# Mutations at an arginine-rich surface: an antibody against type II secretion system protein I

The target is type II secretion system protein I from *Serratia marcescens*, part of a machine that moves folded proteins out of the bacterial cell. The binder is an antibody Fv. Its heavy chain is marked H: and its light chain L:, and target residues carry no prefix. Numbering runs sequentially along each chain as shown.

Target: MRSLSAIEAKTVALWVADNQLTLLQLDPRPPTLAWHSGTTVMAGETWHWRYRGRETSDAGMRAIAIEVRRDPQDRNALVEMLTYRALP

Starting design: VH: EVQLQQSGVELVRAGSSVKMSCKASGYIFVIHELNWVKQRPGQGLEWIGYNDPLDGEATYNEKFKGKTTLTVDKSSNTAYMQLRSLTSEDSAVYFCARFHSEIITPRKDYWGQGTTLTVSS VL: DIQMTQIPSSLSASLGDRVSISCRASQDVYGLLNWYQQKPDGTIKLLIYFADNLESGVPSRFSGSGSGTDYSLTISNLEQEDIATYFCQQEYRYPLTFGGGTKLEIK

Backbone model:
């Protein structure tokens, strides 16, 4: 089964994003300010994500921004999420 | 094998503009940022900025914002840097680079060979 | 901007020596500090990322240490191929900034 409705696709993309952010919170090394890309297979489809660290106004804190796409060439992400972590 | 092939030596007159290129191969172009770095003779390295090759947006070191324009062409896997209103201060070697990634294989950094710009009066 | 001060600016040592290069940031960079090598032919590569992580393919005689504002690169058992200029670089905040470099020569 490879066809997903728009609502189903956004829901799965949100799960992909949340899973990647959870893995990043567990990683002892915070992401750099550069984009980092990868893929995840979920619900019978390949999902393309990328994340980066973002500066914050708080010393010793880094934001993590993630984007998830069905097509890696799409200009607009299907899902965007932001979270925060402390620097070591 | 990842390669960043930069355009050749430039000799230009002060007051003019120049556009140099960085052609990427050996990886999926849109998944990595391409950075530009300046090195004046006998001096250290200065980060100019980068392009996000997916959407073409540039982030600049404020020092270079009025001097440079960073663009990408996804169809040719090529990044460009334009320098305007050239002065002798712009004479340098300019590198493009794909910085280290913890996730994306290959993880190591890759640098172009550099483009030497000489600005004559 | 975060200023990076490298000491020394140049260094002369013998084969087999152990040398250290210092890098000080003008503010805490939280271990987000990298070390690059530039060979005499101009080629550049990363040696150490996040203060003390050795990049793939880099000999183990290279090591990094430090925290806060103070970092160092140590090269043990110097070899001829280590003739280069070494730069520290912070990636805690934009603009990314480099140290002034340390030119290493072998006597």
């Amino acid at each position: 089964m490879r066809s997903l409705s728009a609502i189903e696709a956004k829901t799965v993309a949100l799960w992909v994003a949340d899973n990647q952010l959870t893995l990043l919170q567990l990683d002892p090394r915070p992401p750099t300010l550069a984009w980092h890309s990868g893929t995840t297979v979920m619900a019978g489809e390949t999902w393309h994500w990328r994340y980066r660290g973002r500066e914050t106004s708080d010393a010793g804190m880094r934001a993590i921004a993630i984007e998830v796409r069905r097509d890696p060439q799409d200009r607009n992400a299907l899902v965007e999420m932001l979270t925060y972590r402390a620097l070591p | 094998e990842v390669q960043l092939q930069q355009s050749g030596v430039e000799l230009v007159r002060a007051g003019s503009s120049v556009k140099m290129s960085c052609k990427a191969s050996g990886y999926i172009f849109v998944i990595h940022e391409l950075n530009w770095v300046k090195q004046r003779p006998g001096q250290g390295l200065e980060w100019i900025g980068y392009n996000d090759p997916l959407d073409g947006e540039a982030t600049y070191n404020e020092k270079f914002k009025g001097k440079t324009t960073l663009t990408v062409d996804k169809s040719s896997n090529t990044a460009y840097m334009q320098l305007r209103s050239l002065t002798s201060e712009d004479s340098a070697v300019y590198f493009c680079a794909r910085f280290h990634s913890e996730i994306i294989t290959p993880r190591k950094d890759y640098w172009g060979q550099g483009t030497t710009l000489t600005v004559s009066s | 901007d975060i200023q990076m001060t490298q000491i020394p600016s140049s260094l002369s040592a013998s084969l087999g020596d152990r040398v250290s290069i210092s890098c000080r940031a003008s503010q805490d960079v939280y271990g987000l500090l990298n070390w690059y090598q530039q060979k005499p032919d101009g080629t550049i590569k990363l040696l150490i990322y996040f203060a003390d992580n050795l990049e793939s393919g880099v000999p183990s005689r290279f090591s990094g240490s430090g925290s806060g504002t103070d970092y160092s690169l140590t090269i043990s058992n110097l070899e001829q191929e280590d003739i280069a200029t070494y730069f520290c670089q912070q990636e805690y905040r934009y603009p990314l900034t480099f140290g002034g470099g340390t030119k290493l020569e072998i006597k």

The site poses a mixed chemical problem. Arginines R29, R50, R52, R62 and R69 spread positive charge across it, and E55 is a lone acid among the nearby contacts. Between them lie greasy or aromatic patches: L33, W35, W49, Y51 and L87. A binder must answer charge with charge while still covering the flat, oily ground. Structures and outcomes here are all computed; nobody has measured binding.

Each variant below is compared with the working design, which begins as the starting design and changes only when a variant replaces it.

## H:I31L + H:L54W + L:L32N

H:I31, in CDR-H1, packs against S37 and hydrogen-bonds to it through its backbone. H:L54, in CDR-H2, packs on R50, R69 and Q73. L:L32, in CDR-L1, rests on L87. What happens if the first becomes leucine, the second tryptophan and the third asparagine?

Prediction: the variant is a far poorer predicted binder, and the working design stays. The model gives no reliable placement for the new side chains, so their contacts cannot be read. One possible reason is that asparagine puts a polar group where leucine met greasy L87, but the three mutations cannot be separated.

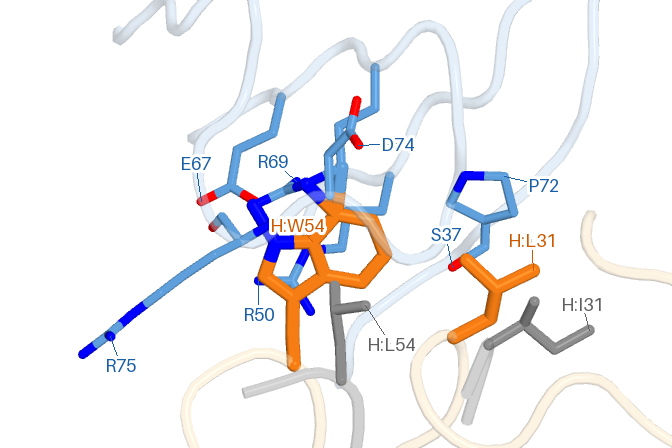
Close-up of H:L54W and H:I31L, with old side chains gray, new ones orange, and target residues S37, R50, E67, R69, P72, D74 and R75 blue. Only one of the repeated predictions is pictured each time, with dashes for its possible hydrogen bonds; some don't hold up in repeat predictions, and the text doesn't count them.

## L:Y30I + L:Y94M

L:Y30, in CDR-L1, packs on G60 and L87. L:Y94, in CDR-L3, packs on L33 and E55, its side chain hydrogen-bonds to the backbone of L33, and its own backbone bonds to E55. Can two aliphatic side chains stand in for these tyrosines?

Prediction: binding is expected to stay about the same, so the working design is kept. L:I30 moves its packing to P30 and P88, while L:M94 still covers L33 and keeps the backbone bond to E55. Retained greasy contact probably offsets the lost tyrosine hydrogen bond.

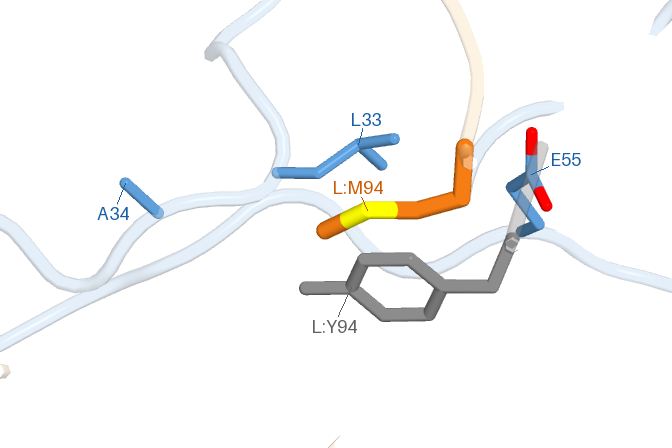
Close-up of L:Y94M beside target residues L33, A34 and E55.

## H:V30M + L:L32A

H:V30, in CDR-H1, packs on Q73, and L:L32 packs on L87. Here the valine is lengthened to methionine and the leucine trimmed to alanine. Does the interface tolerate both changes in size?

Prediction: the pair is predicted to weaken binding greatly, and the working design is unchanged. Neither new residue has a dependable modelled position. Alanine may be too small to cover L87 as leucine did, though H:V30M could equally be responsible.

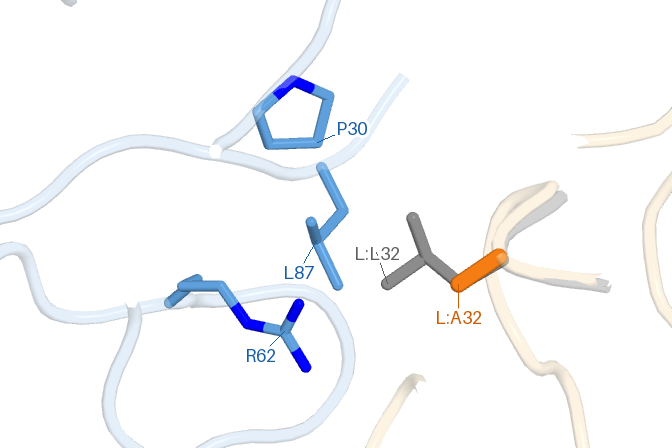
Close-up of L:L32A, the variant laid onto the working design's pose, with target residues P30, R62 and L87.

## H:V30G

This variant tests H:V30 alone, replacing the side chain that packs on Q73 with glycine, which has none. How much does that contact matter?

Prediction: very little, since binding is predicted to be about unchanged; the working design stands. H:G30 has no lasting contact with the target, and nearby H:L54 also lets go of Q73. The likely inference is that packing on polar Q73 contributes little here.

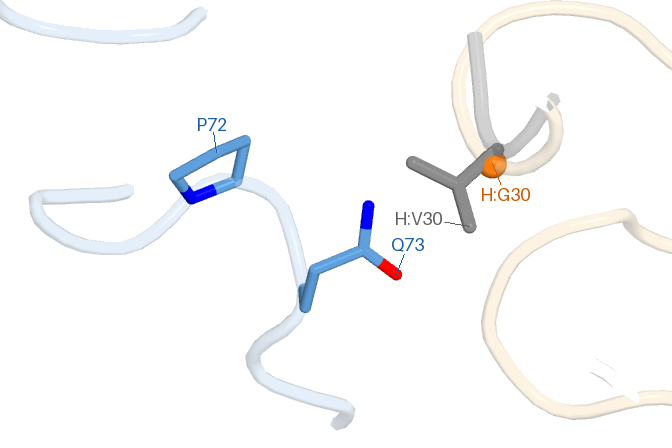
Close-up of H:V30G near target residues P72 and Q73.

## H:D55S + L:Y92K + L:Y94F

H:D55, in CDR-H2, makes only slight contact with R50 and R75. L:Y92, in CDR-L3, packs on L87, hydrogen-bonds through its side chain to the backbone of G60, and through its own backbone to R62. L:Y94 covers L33 and E55. What follows when these become serine, lysine and phenylalanine?

Prediction: the variant is predicted to diminish binding severely, so it is not carried forward. No trustworthy pose shows where the new residues settle. Lysine would bring positive charge towards R62, a plausible source of repulsion, but the trio hides each mutation's share.

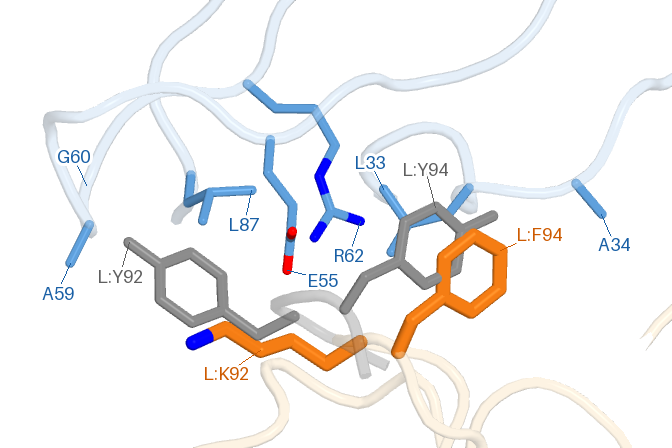
Close-up of L:Y92K and L:Y94F with target residues L33, A34, E55, A59, G60, R62 and L87.

## L:Y92P

Now L:Y92 changes alone. Proline is compact and rigid, and it has neither the ring that packs on L87 nor the hydroxyl group of tyrosine. Can the loop do without them?

Prediction: the variant is a far poorer predicted binder, and the working design remains. The modelled complex is too uncertain to give new contacts. Because this is a single mutation, the loss belongs to it; the missing aromatic ring is a likely cause.

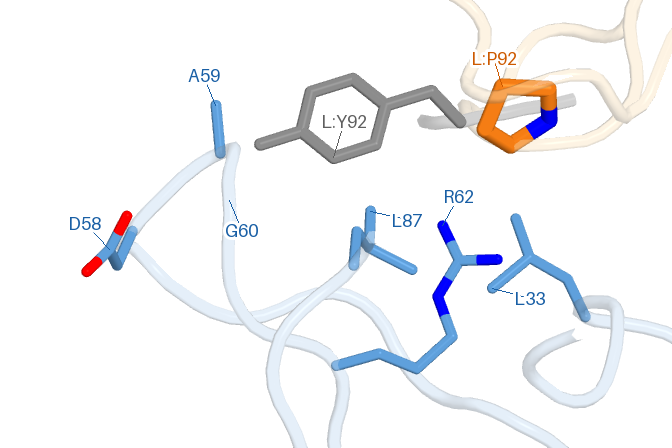
Close-up of L:Y92P with target residues L33, D58, A59, G60, R62 and L87.

## L:F50L

L:F50, in CDR-L2, lays its ring against R29 and T32. Leucine is still greasy but smaller and not aromatic. What does the exchange do?

Prediction: it is predicted to strengthen binding, and L:F50L joins the working design. Yet L:L50 touches R29 and T32 only lightly. Elsewhere, L:Y94 gains a hydrogen bond to R52, which may help, but the contacts do not fully explain the gain.

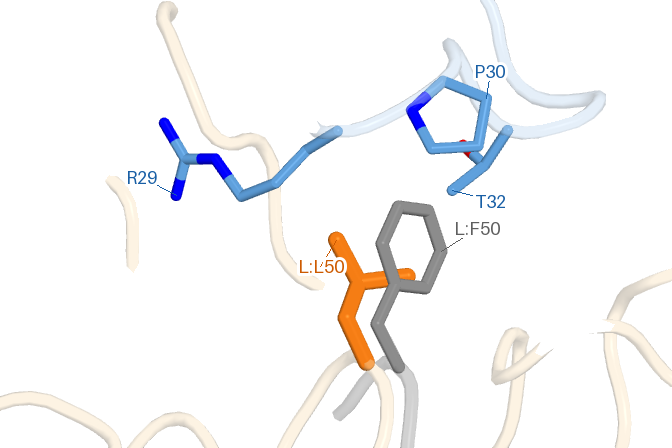
Close-up of L:F50L with target residues R29, P30 and T32.

## H:D52L + H:L54I

H:D52, in CDR-H2, forms a salt bridge with R50 and a hydrogen bond to W35. Its neighbour H:L54 packs on R50, R69 and Q73. Suppose the aspartate becomes leucine and the leucine becomes isoleucine. Can greasy contact replace the charge?

Prediction: this is a far poorer predicted binder, and the working design holds. H:L52 packs on W35 but has no charge to offer R50, which probably hurts. H:I54 keeps only Q73, and the backbone bond from H:I31 to S37 also disappears, so the blame cannot be placed on one mutation.

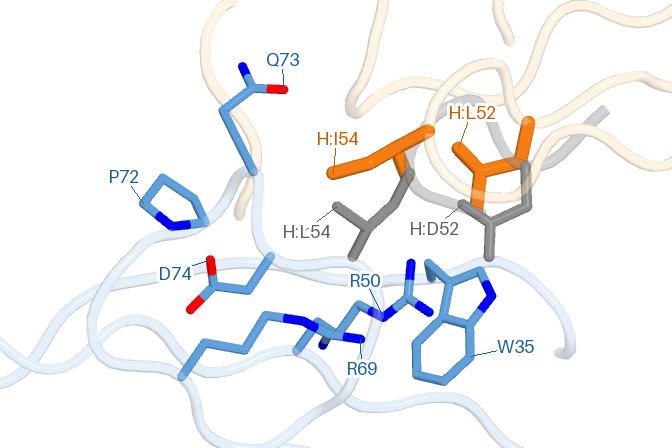
Close-up of H:L54I and H:D52L with target residues W35, R50, R69, P72, Q73 and D74.

## H:L54I + L:Y30I + L:Y94R

H:L54I appears again, now with two light-chain mutations. In the working design, L:Y30 packs on G60 and L87 and bonds to the backbone of G60, while L:Y94 packs on L33 and E55 and bonds to R52. What do isoleucine at L:30 and arginine at L:94 change?

Prediction: the variant is predicted to weaken binding, and the working design stays. H:I54 still packs on R50 and R69, and L:I30 shifts to P30. L:R94 reaches the backbone of L33 but sits near R52, where like charges probably repel. The combination leaves each mutation's effect open.

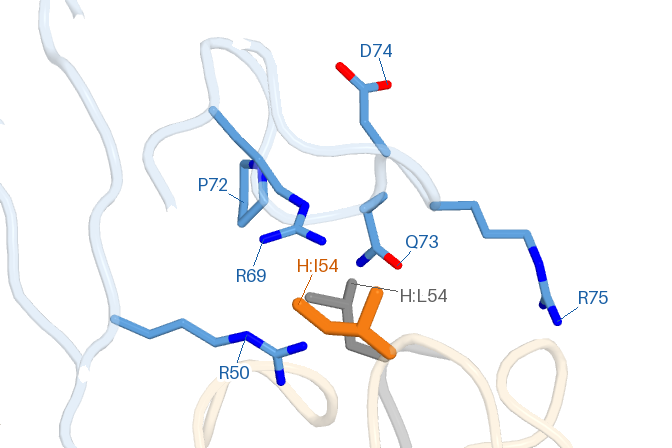
Close-up of H:L54I with target residues R50, R69, P72, Q73, D74 and R75.

## L:Y30M + L:Y92R + L:Y94R

Three light-chain tyrosines that together span G60, L87, L33, E55 and R52 are replaced, one by methionine and two by arginine. How does this surface receive the new side chains?

Prediction: binding is predicted to fall sharply, and the working design is retained. The model cannot place the three residues with confidence. Two added positive charges close to R52 and R62 offer a reasonable explanation, though L:Y30M may also contribute.

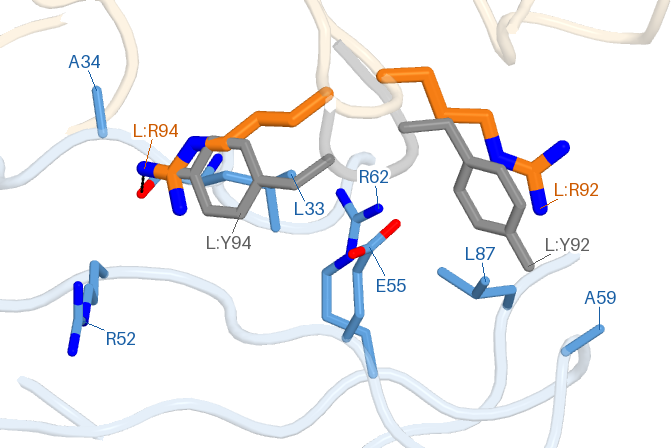
Close-up of L:Y92R and L:Y94R with target residues L33, A34, R52, E55, A59, R62 and L87.

## H:L54G + L:R93I

H:L54 packs on R50, R69 and Q73. L:R93, in CDR-L3, packs on E55 and hydrogen-bonds to the backbone of T56. Glycine removes the first side chain, and isoleucine replaces the second's charge with a greasy branch. Does the antibody keep its footing?

Prediction: it does not, and the variant is a far poorer predicted binder; the working design is kept. The whole pose shifts. H:G54 has no stable contact, and L:I93 only grazes L33 and R62. Losing the leucine's bulk may loosen the heavy chain, but L:R93I changes at the same time.

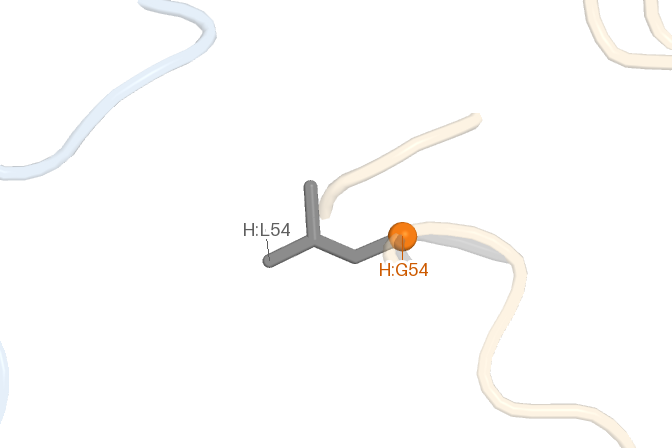
Close-up of H:L54G, the old binder laid onto the new pose, with no target residue close enough to be drawn.

## H:E33D + L:Y92F + L:Y94H

H:E33, in CDR-H1, packs on A34 and its side chain bonds to the backbone of W35. Aspartate is a shorter acid. At L:92, phenylalanine keeps tyrosine's ring but drops its hydroxyl; at L:94, histidine is a smaller, more polar ring. What is the net effect?

Prediction: the variant is predicted to boost binding, and all three mutations enter the working design. H:D33 keeps the bond to W35 and now packs on it. L:F92 packs on P30, R62 and L87. L:H94 keeps L33 but loses its links to R52 and E55. Better aromatic and greasy coverage may outweigh those losses, with no single mutation earning the credit.

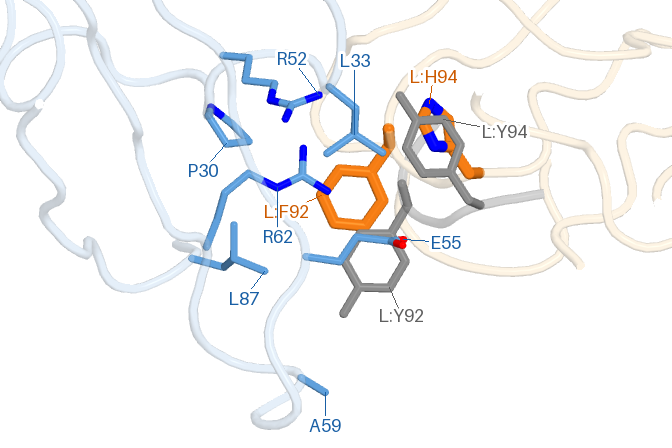
Close-up of L:Y92F and L:Y94H with target residues P30, L33, R52, E55, A59, R62 and L87.

## H:I31L + L:R93L

H:I31 hydrogen-bonds to S37 through its backbone, and L:R93 forms a salt bridge with E55. Both residues become leucine. Can the light chain give up that charge pair?

Prediction: yes, this is a better predicted binder, and both mutations are carried forward. H:L31 keeps its backbone bond and adds packing on S37. L:L93 packs on E55, and the backbone of L:H94 regains a bond to E55. Removing a positive charge from an arginine-rich area may help, but the pair shares the credit.

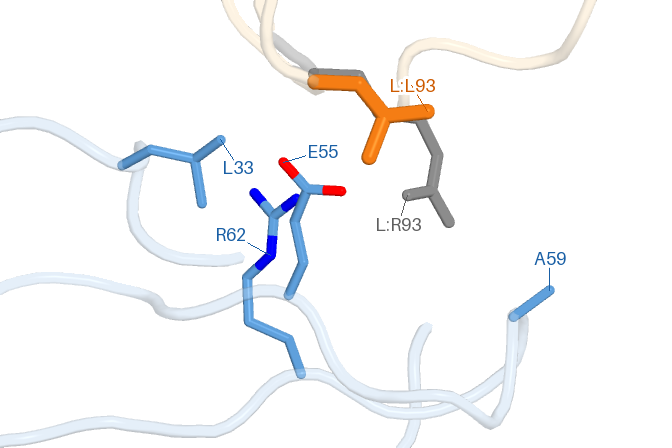
Close-up of L:R93L with target residues L33, E55, A59 and R62.

## H:I103L

H:I103, in CDR-H3, packs on the aromatic residues W49 and Y51. Leucine has the same number of atoms in a different branching pattern. Does the shape matter?

Prediction: hardly, as binding is predicted to stay about the same, and the working design does not change. H:L103 keeps W49 and Y51 and adds H36. Similar size and greasiness probably make the two interchangeable.

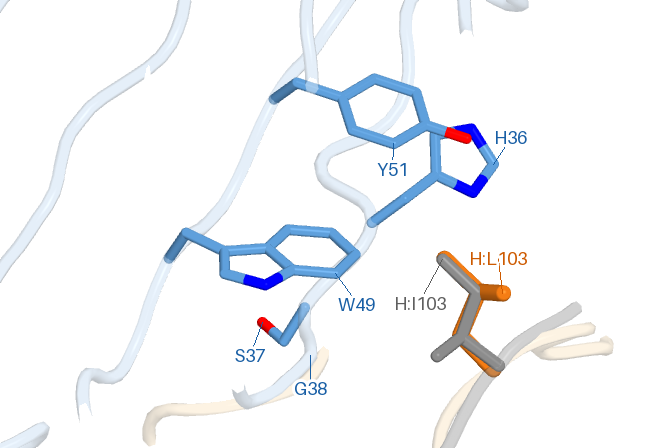
Close-up of H:I103L with target residues H36, S37, G38, W49 and Y51.

## H:E102D + L:L93R

H:E102, in CDR-H3, forms a salt bridge with R29. Aspartate keeps the charge on a shorter side chain, while L:L93R brings back arginine beside E55. How does this combination fare?

Prediction: it is a poorer predicted binder, and the working design stays. The salt bridge to R29 survives, and L:R93 packs on E55. What vanishes lies elsewhere: packing of H:D33 and H:D52 on W35, and of L:Y30 on P30. The shorter acid may pull the loop into a less favourable position, but the contacts do not settle it.

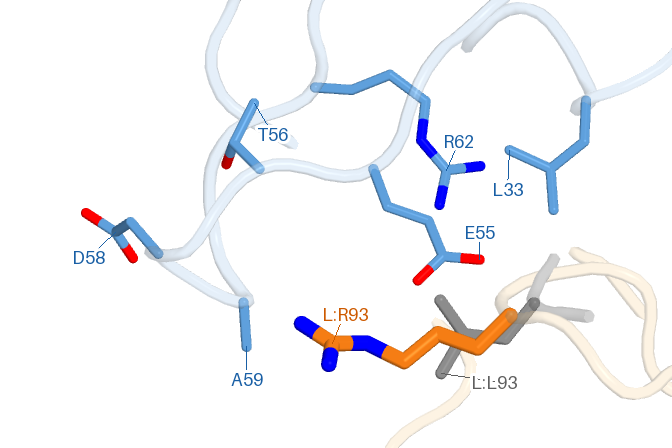
Close-up of L:L93R with target residues L33, E55, T56, D58, A59 and R62.

## H:T105D + L:L93R

L:L93R returns with a different partner. H:T105, in CDR-H3, has no steady contact with the target, and aspartate adds a negative charge there. Does the result change?

Prediction: binding is predicted to be about level with the working design, which is kept. H:D105 still makes no lasting contact, while L:R93 forms a salt bridge with E55. That opposite-charge pair probably compensates for leucine's lost packing. This casts some suspicion on H:E102D in the previous variant, without proving it, since H:T105D might mask a cost.

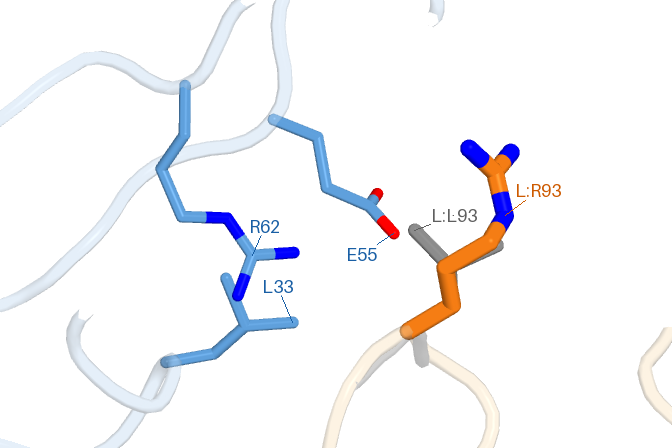
Close-up of L:L93R with target residues L33, E55 and R62.

## H:L54Y

Finally H:L54 changes alone, to a larger aromatic residue with a hydroxyl group. Can tyrosine improve on leucine's packing against R50, R69 and Q73?

Prediction: no, the variant is predicted to diminish binding, and the working design stands. H:Y54 still packs on R50 and R69, and its side chain gains a bond to the backbone of P72. However, Q73 is released, and H:D52 no longer packs on W35. The bulkier side chain probably disturbs its neighbours.

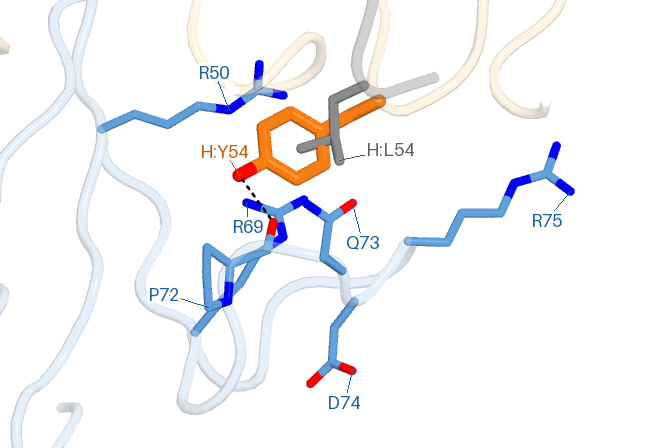
Close-up of H:L54Y with target residues R50, R69, P72, Q73, D74 and R75.

## The final design

The best design overall is the working design after H:I31L + L:R93L. It carries H:I31L, H:E33D, L:F50L, L:Y92F, L:R93L and L:Y94H, and is a far better predicted binder than the starting design.

Final design: VH: EVQLQQSGVELVRAGSSVKMSCKASGYIFVLHDLNWVKQRPGQGLEWIGYNDPLDGEATYNEKFKGKTTLTVDKSSNTAYMQLRSLTSEDSAVYFCARFHSEIITPRKDYWGQGTTLTVSS VL: DIQMTQIPSSLSASLGDRVSISCRASQDVYGLLNWYQQKPDGTIKLLIYLADNLESGVPSRFSGSGSGTDYSLTISNLEQEDIATYFCQQEFLHPLTFGGGTKLEIK

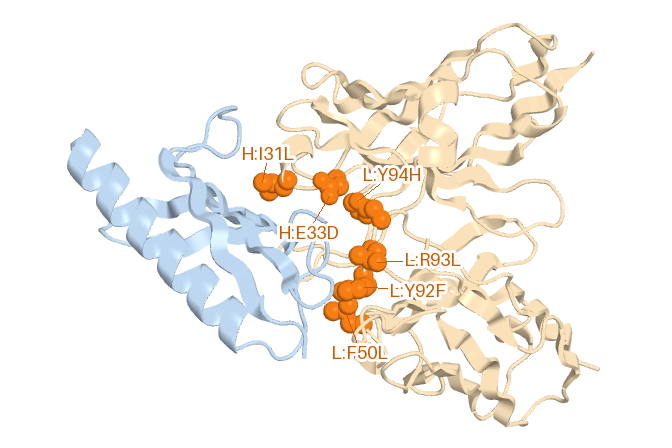
The whole final complex, target pale blue and binder pale orange, with the side chains that differ from the start as orange spheres.

## What this target wants from a binder

The predictions favor acids facing the heavy-chain side of the site. H:D52 pairs with R50, H:E102 pairs with R29, and H:D33 holds the backbone of W35. Replacing H:D52 with leucine coincides with a large predicted loss, though H:L54I was present too. Shortening H:E102 is suspect rather than condemned.

At H:54, leucine is the favored choice. Tyrosine alone is predicted to be worse, and the tryptophan, isoleucine and glycine variants all fall too, always with other mutations. H:103 accepts either isoleucine or leucine, and H:30 can lose its side chain at little predicted cost.

On the light chain, L:92 favors an aromatic ring: proline alone is predicted to cost a great deal, lysine and arginine appear only in losing combinations, and phenylalanine appears in a winning one. L:50 favors leucine over phenylalanine, for reasons the contacts leave unclear. L:32 seems to want its leucine, although asparagine and alanine were each tried with partners. L:94 tolerates methionine or histidine in some company, but arginine beside R52 is best avoided. At L:93, leucine packs on E55, and arginine can pair with that acid at similar predicted strength.

The broad lesson is to meet the arginines with acids, cover the greasy patches with well-fitted side chains, and be wary of adding positive charge near R52 and R62.